The target was a SnoaL-like domain-containing protein from an Actinomycetes bacterium, possibly just one domain of it. Its site combined a proline-rich loop with neighbouring helices bearing both hydrophobic and charged side chains.

Target sequence: MTAEFSAVEAARECLDMIQAFDIAGAAGRFAPEGVLELPMRPEPLPRQLRGADIEKFMRLLPKLFARLDFVERRYHQSTTPTSAVVEYRGDAVTHTGKPYLNTYIGVFEFDDQGRVLLWREYFDPLVLQQTFAD

The binder was a 113-residue nanobody, numbered sequentially here, as is the target.

Starting sequence: QVQLQESGGGLVQAGGSLRLSCAASGNISSSFAMGWYRQAPGKEREFVAAIAPLDYTFYADSVKGRFTISRDNAKNTVYLQMNSLKPEDTAVYYCASDNNKYWGQGTQVTVSS

A model of the two together, with the target as the first chain:
């Protein structure tokens, strides 16, 4: 790792890409062995996504939401230089105009080339389910 | 409450097809994700396929390209179309929903060589 790498800035860029619906950019940040982990995702949906399944999941986001903003971001640099934690809120609206307001914690780990090895995202699955009920 | 009942299992020759159904009592459209698991004798129950809103689907590697999960909310039913069946697909198939809170009784699929 060089002195120029910032895990916090890399995490911010990942969130910014998702917020802009730059799915190819966001998915492209993953190392080949990288994992998107969603520990709160309701079963039977898998909670660990790898390879092409990462982009497949991310491409669902613009289909679900007309706008998705990540606000109130608080970045925490880990004692490990290639890791960061971010607390943030989702402020979004569905394509039918329904608001989606959720709370997130994202844990990011990067390899020595700055690629994502782990993106673990915690969210309230009940809020997601209630938004798309009916 | 959701109650699940599987049907459509049976005996089929290798290379054949079956379509499993999972009828729900209650409203399956209120469930975020539903899916199928299977369990062969002496083995652990394993994930097969899942479906969520907007036809978001996910498959175990062993069944990709051969199995298709679908949902008909009007009939409160989830389906598993199983093509190109192999003897290794022999198992009891279970429908599950709502973070695996609800399970069906299972339906036997037997694939003969």
């Amino acid at each position: 790792m060089t002195a120029e790498f910032s895990a916090v800035e890399a995490a911010r860029e990942c969130l910014d890409m998702i917020q802009a619906f730059d799915i190819a950019g966001a998915a492209g940040r993953f190392a080949p062995e990288g994992v998107l982990e969603l520990p709160m995702r309701p079963e039977p949906l898998p909670r660990q996504l790898r390879g092409a399944d990462i982009e497949k999941f991310m491409r669902l986001l613009p289909k679900l939401f007309a706008r998705l903003d990540f606000v109130e971001r608080r970045y925490h640099q880990s004692t490990t230089p290639t890791s960061a934690v971010v607390e943030y809120r989702g402020d979004a609206v569905t394509h039918t105009g329904k608001p989606y307001l959720n709370t997130y914690i994202g844990v990011f780990e990067f390899d020595d080339q700055g690629r994502v090895l782990l993106w673990r995202e915690y969210f309230d699955p009940l809020v997601l389910q209630q938004t798309f009920a009916d | 409450q959701v109650q699940l009942q599987e049907s459509g299992g049976g005996l089929v020759q290798a290379g054949g097809s079956l379509r499993l159904s999972c009828a729900a009592s209650g409203n399956i459209s209120s469930s975020f994700a539903m899916g199928w698991y299977r369990q062969a004798p002496g083995k652990e129950r394993e994930f097969v396929a899942a479906i969520a809103p907007l036809d978001y689907t996910f498959y175990a590697d062993s069944v990709k390209g051969r199995f298709t999960i679908s949902r008909d909310n009007a009939k409160n039913t989830v389906y598993l179309q199983m093509n190109s069946l192999k003897p290794e697909d022999t198992a009891v198939y279970y429908c599950a929903s709502d973070n695996n809170k609800y399970w069906g009784q299972g339906t036997q699929v037997t694939v003969s060589s």

All structures and binding outcomes below were computed by a model, and none was measured. Each candidate was made from, and compared with, the incumbent, the best design so far.

## Candidate 1: G35V + L54V

In the binder, Gly35 of CDR1 grazed target Pro44, while Leu54 of CDR2 lay against the target's helical Leu60, Lys63 and Leu64. The candidate was a far poorer predicted binder, with no reliable pose. Valine may have crowded position 35 or fallen short of the helix from position 54.

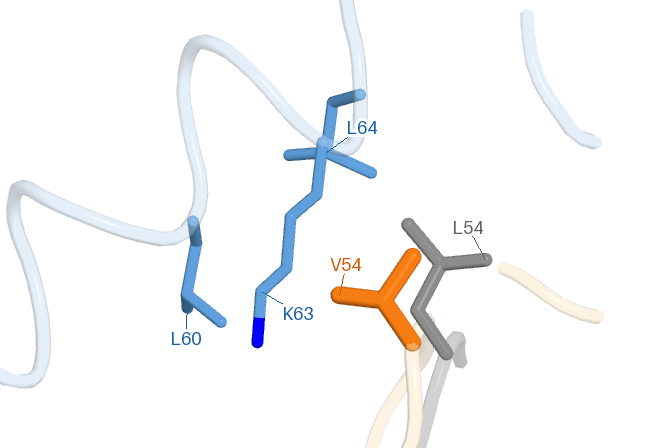
L54V beside Leu60, Lys63 and Leu64, with the old side chain gray, the new one orange and target residues blue. Here and below, any dashes link polar atoms that lie close in one sampled model; the description keeps to bonds found in a majority of the models.

## Candidate 2: T57S + N100F

The binder's Thr57 shared a backbone hydrogen bond with target Lys56, and Asn100 of CDR3 rested on target Glu43. Predicted binding was much weaker, and the model could not place the binder with confidence. A phenyl ring may have been an unsuitable neighbour for the acidic glutamate.

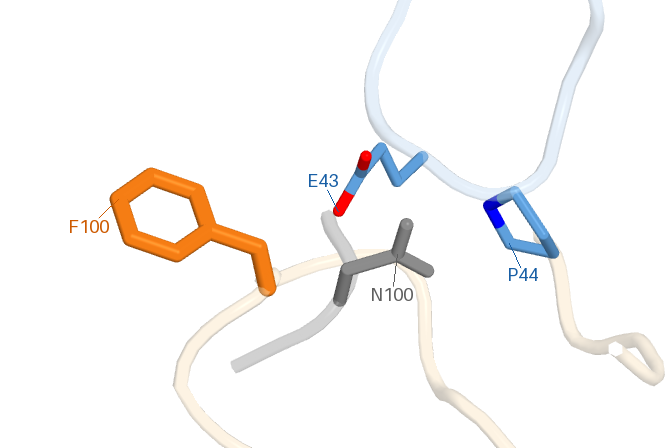
N100F near target Glu43 and Pro44.

## Candidate 3: F32R + A52E

Binder Phe32 touched target Pro42, Leu45, Leu128 and Gln129, and binder Ala52 also met Leu45. This pair scored far below the incumbent. In a shifted pose, Glu52 formed a salt bridge with target Arg41, but Arg32 made no lasting contact and binder Tyr56 lost its hydrogen bond to Arg41. The new ion pair apparently could not repay these losses.

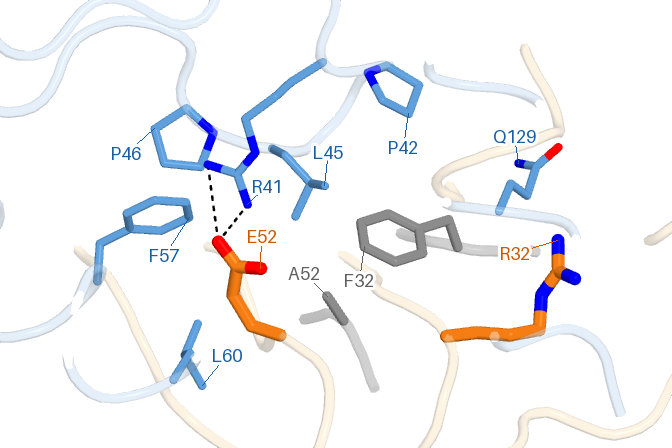
F32R + A52E with target Arg41, Pro42, Leu45 and Gln129.

## Candidate 4: A33F + A50I

Both binder alanines sat against target Leu45, and Ala50 also touched Pro44. By the model, the candidate was much less likely to bind, and no dependable pose emerged. Together, the bulkier side chains probably left too little room for the target loop.

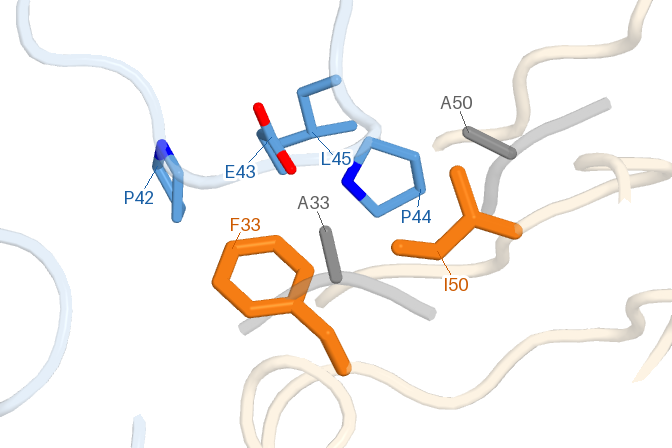
A33F + A50I at the target loop from Pro42 to Leu45.

## Candidate 5: Y56Q + N99G

Binder Tyr56 hydrogen-bonded to target Arg41 and lay against it, Leu45, Phe57 and Leu60. Binder Asn99 hydrogen-bonded to the target's Glu43 backbone and Arg47. Predicted binding became far weaker, and the pose was uncertain. Removing an aromatic ring and a polar side chain may have loosened two anchors at once.

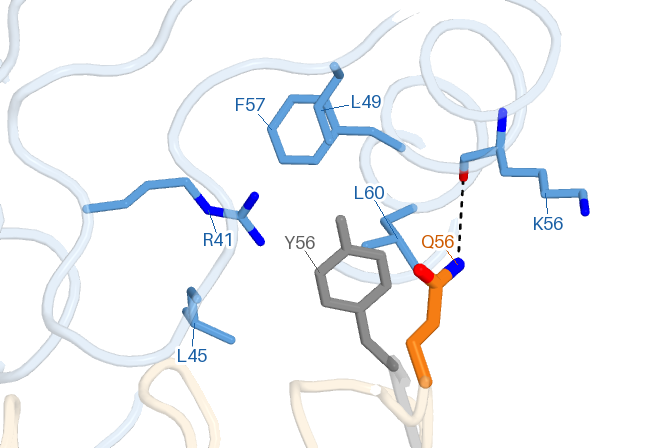
Y56Q among target Arg41, Leu45, Phe57 and Leu60.

## Candidate 6: Y56E + N100R

The binder's Tyr56 bridged the target's loop and helix, and its Asn100 leaned on target Glu43. The candidate scored below the incumbent. Glu56 touched target Lys56 and Leu60 without pairing with Arg41, Arg100 found no steady partner, and binder Asn99 lost its hydrogen bonds. Charges that looked complementary thus formed no salt bridges, and the lost bonds probably mattered more.

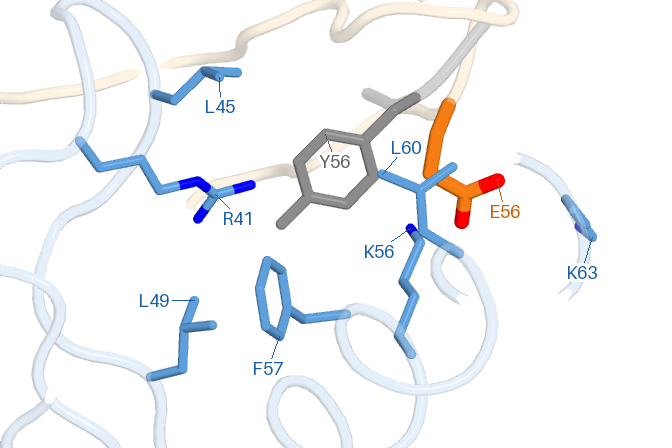
Y56E with target Arg41, Lys56 and Leu60.

## Candidate 7: G35R + Y56H

Binder Gly35 only brushed target Pro44, whereas Tyr56 had its hydrogen bond to target Arg41 and its hydrophobic surroundings. The result was a much poorer predicted binder that could not be reliably docked. Arginine may not have fitted in glycine's place, or histidine may have lacked tyrosine's reach.

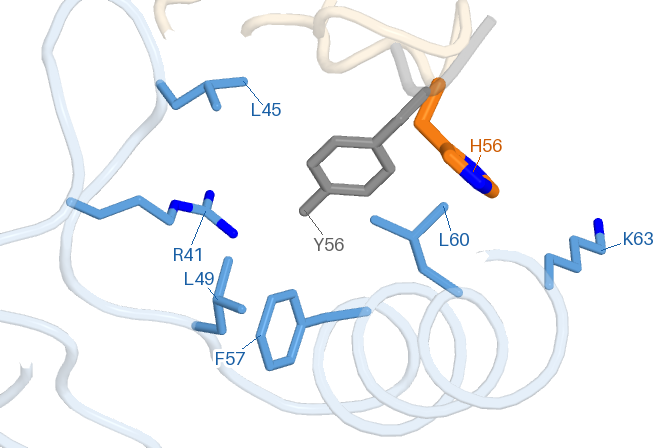
Y56H near target Arg41, Leu45 and Phe57, with the variant laid onto the earlier design's pose.

## Candidate 8: S31N + A33V

In CDR1, Ser31 made only glancing contact with target Gln129, and Ala33 rested on target Leu45. The candidate scored far below the incumbent and gave no trustworthy pose. The contacts did not explain so large a drop from such modest substitutions.

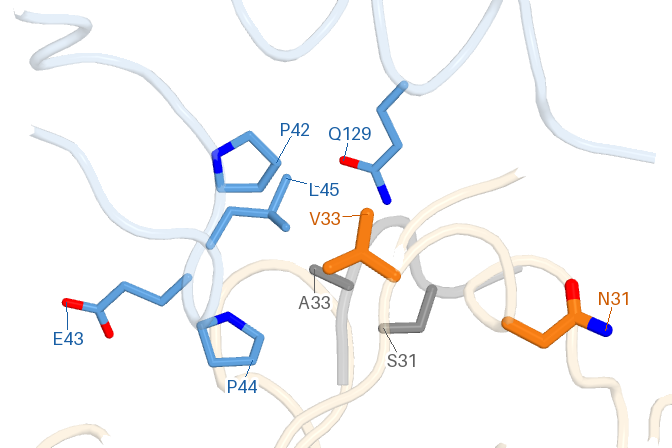
S31N + A33V near target Pro44, Leu45 and Gln129.

## Candidate 9: A33V + L54N

Binder Ala33 touched target Leu45, and Leu54 covered target Leu60, Lys63 and Leu64. Predicted binding was much weaker. Val33 reached both Pro44 and Leu45, but Asn54 scarcely met the helix. Binder Phe32 also left Leu45, and Asn99 lost its bond to target Arg47. A short polar amide probably suited the helix's leucines poorly.

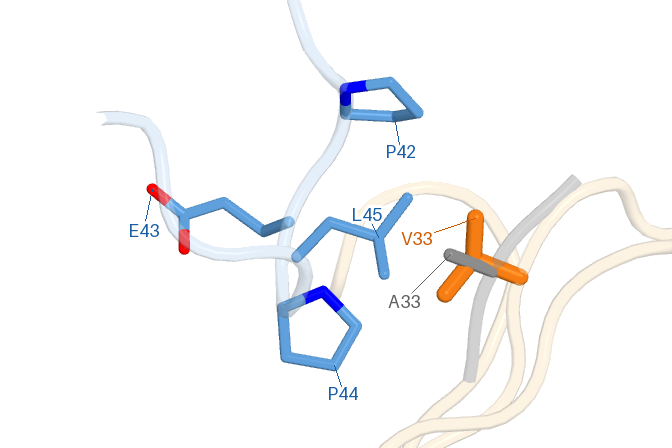
A33V beside target Pro44 and Leu45.

## Candidate 10: P53I + L54F

In CDR2, Pro53 had no consistent target contact, while Leu54 lay on target Leu60, Lys63 and Leu64. The candidate was a better predicted binder and became the incumbent, carrying both substitutions forward. Ile53 reached target Leu64 and Phe132, and Phe54 kept leucine's partners. Fuller burial of this hydrophobic patch was the likely reason, consistent with the losses when valine or asparagine occupied position 54, though neither substitution was tested alone.

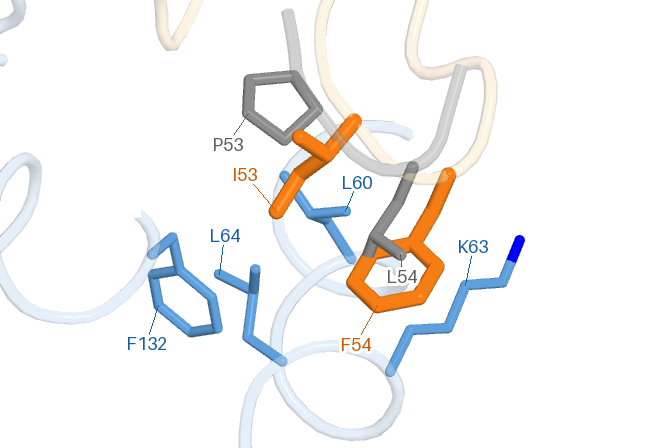
P53I + L54F with target Leu60, Lys63, Leu64 and Phe132.

## Candidate 11: T57E + N99R

Binder Thr57 now made both backbone and side-chain hydrogen bonds with target Lys56, while Asn99 touched target Pro42 and bonded to the Glu43 backbone. By the model, this candidate was less likely to bind. Glu57 kept only the backbone bond, Arg99 merely grazed target Ala133, and binder Ile53 and Phe54 lost some helix contacts. The longer, charged side chains seemed unable to reproduce the short-range hydrogen bonds.

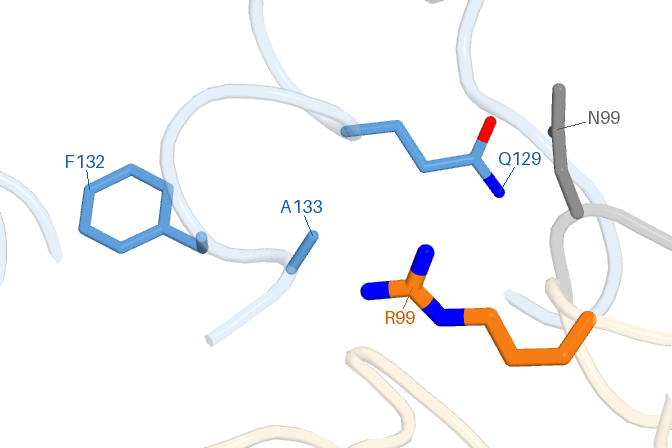
N99R near target Gln129, Phe132 and Ala133, with the old binder laid onto the new pose.

## Candidate 12: A50V + F58T

Binder Ala50 sat against target Pro44 and Leu45, and Phe58 against target Pro46, Leu49 and Asp53. The pair scored far below the incumbent, without a well-defined pose. Valine may have crowded the loop, while threonine may have removed packing and offered nothing in exchange.

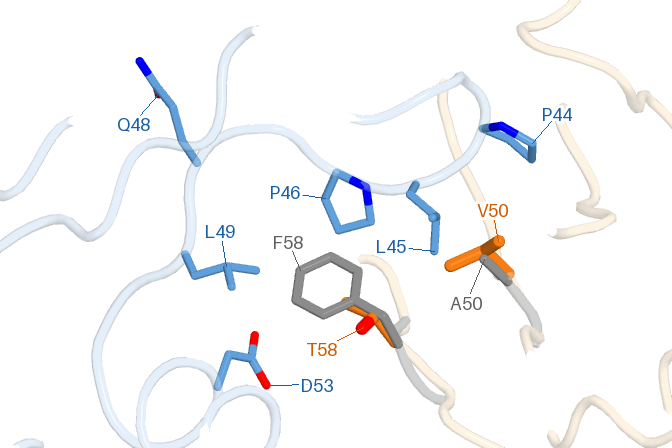
A50V + F58T near target Pro44, Leu45, Pro46 and Leu49.

## Candidate 13: F32Y + Y56F

These substitutions added a hydroxyl to binder Phe32, which touched target Leu45, and removed the one on Tyr56, which hydrogen-bonded to target Arg41. Predicted binding was far weaker. Tyr32 met target Pro42, Leu45 and Gln129, but Phe56 lost the hydrogen bond and touched only Leu60 and Lys63. This suggested that the hydroxyl helped seat the ring between loop and helix.

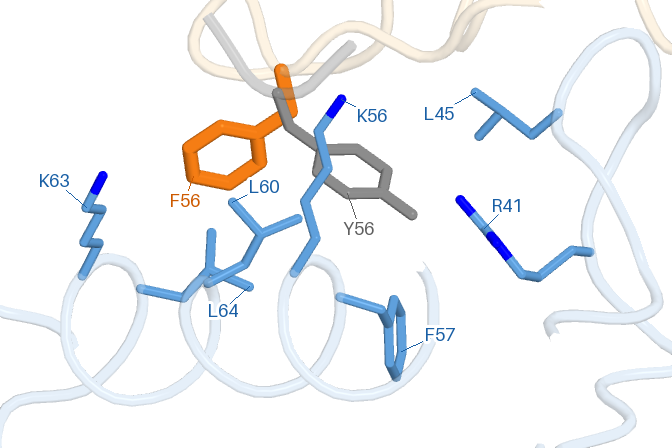
Y56F with target Arg41, Leu45, Leu60 and Lys63.

## Candidate 14: A50R + N100T

The binder's Ala50 met target Pro44 and Leu45, and its Asn100 now hydrogen-bonded to target Glu43. The candidate was a far poorer predicted binder, and its placement was unresolved. A long, charged arginine probably fitted badly against the nonpolar loop residues, and threonine may have missed the glutamate.

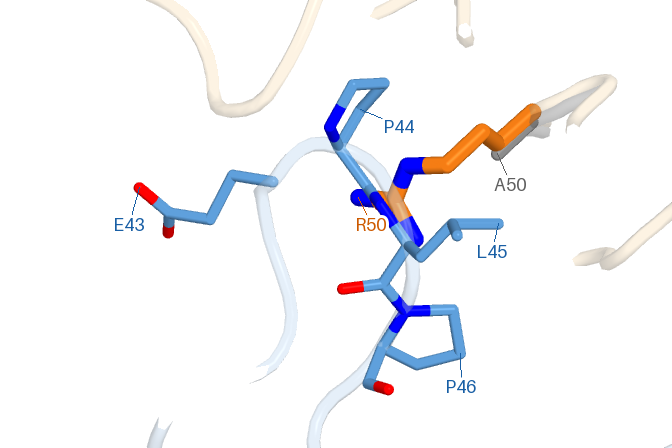
A50R at target Pro44 and Leu45, with the variant laid onto the earlier design's pose.

## Candidate 15: A33V + F58E

Binder Ala33 touched target Leu45, and Phe58 lay on target Pro46, Leu49 and Asp53. Predicted binding was stronger, so both substitutions passed into the new incumbent. Val33 added contact with target Pro44, while Glu58 stayed against Pro46 and formed a salt bridge with target Arg41. Binder Asp61 came near the like-charged target Asp53, a possible cost. The salt bridge plausibly helped, but Val33, earlier present in two losing pairs, could not be judged separately.

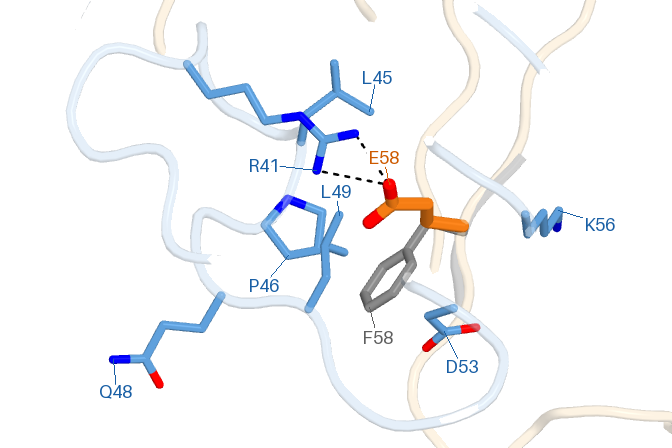
F58E with target Arg41, Pro46, Leu49 and Asp53.

## Candidate 16: A50G + Y56F

The methyl of binder Ala50 touched target Pro44 and Leu45, and Tyr56 still hydrogen-bonded to target Arg41. The model found this candidate much less likely to bind and settled on no convincing pose. Trimming both side chains probably left a gap at the loop and deprived Arg41 of a partner.

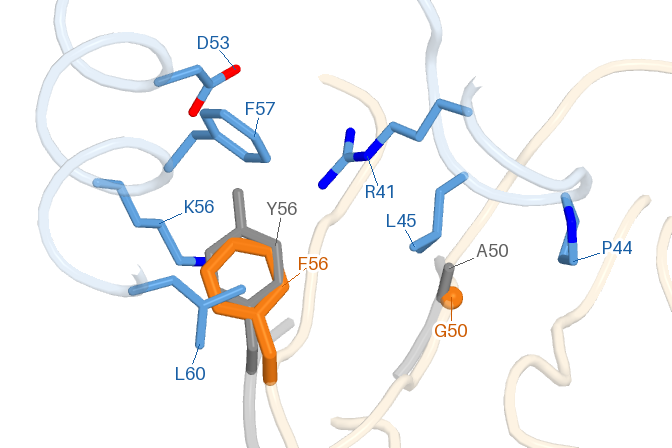
A50G + Y56F near target Arg41, Pro44, Leu45 and Phe57.

## Candidate 17: A50W + N99F

Binder Ala50 lay against target Pro44 and Leu45, while Asn99 held the target's Glu43 backbone. The candidate scored far below the incumbent. The pose moved, with Trp50 meeting target Arg41 and Leu45, and Phe99 meeting Pro42 and Gln129. Binder Val33 and Ala52 lost their loop contacts, suggesting that the large rings had displaced a closer fit.

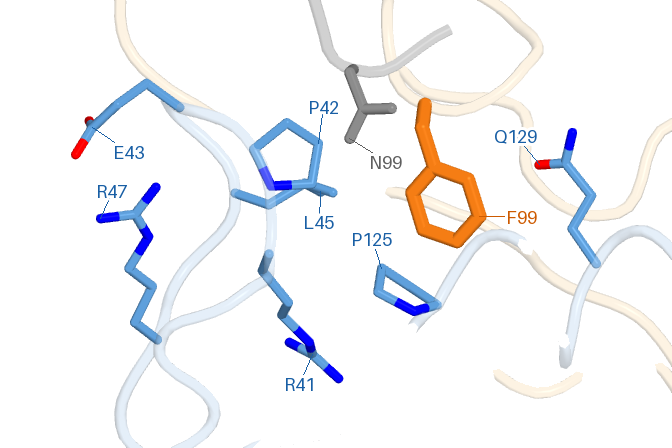
N99F with target Pro42, Glu43 and Gln129.

## Candidate 18: Y56W + A96Y

Binder Tyr56 bonded to target Arg41 amid Leu45, Lys56, Phe57 and Leu60, whereas Ala96 of CDR3 hardly reached target Pro44. Predicted binding was much weaker, with no credible pose. Tryptophan lacked the hydroxyl, and either enlarged side chain could have obstructed the loop.

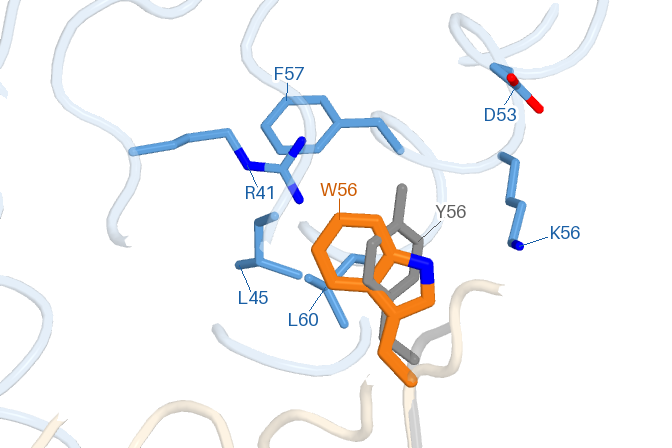
Y56W among target Arg41, Leu45, Phe57 and Leu60.

## What the predictions favor

The best design overall was candidate 15, carrying A33V + P53I + L54F + F58E. It was a far better predicted binder than the starting nanobody, with a confidently modelled interface.

Final sequence: QVQLQESGGGLVQAGGSLRLSCAASGNISSSFVMGWYRQAPGKEREFVAAIAIFDYTEYADSVKGRFTISRDNAKNTVYLQMNSLKPEDTAVYYCASDNNKYWGQGTQVTVSS

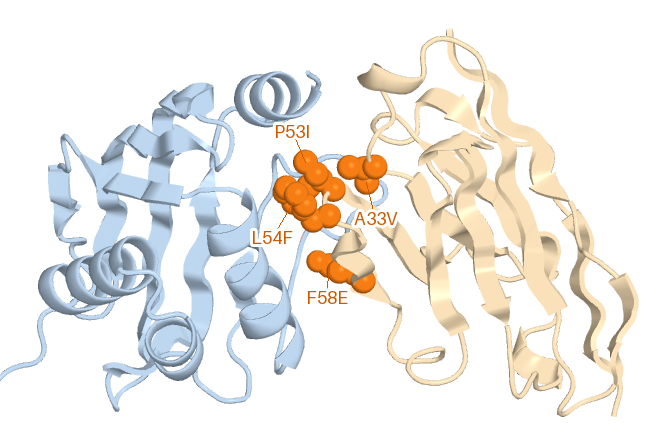
The final complex, with the target pale blue, the binder pale orange and side chains that differ from the start as orange spheres.

Because substitutions always came in pairs, preferences at single positions remained inferences. At the target's Pro44, Leu45 and Pro46, the predictions favored a close nonpolar fit from binder Val33, Ala50 and Ala52, flanked by framework Tyr37 and Phe47. The target's Leu60, Leu64 and Phe132 suited larger hydrophobic side chains, supplied by binder Ile53 and Phe54.

Among the polar contacts, the model favored binder Tyr56 and Glu58 at target Arg41, with the tyrosine ring spanning loop and helix. It also favored short polar side chains elsewhere: Thr57 at target Lys56, and Asn99 and Asn100 at target Glu43. Framework Lys64 paired with target Asp53, and binder Phe32 rested on target Gln129.

The predictions argued against replacing binder Tyr56, Ala50 or either CDR3 asparagine, enlarging Gly35, or shrinking position 54. Charges added merely because an opposite charge lay nearby were no safe choice either: the one retained formed a salt bridge while the surrounding fit largely held.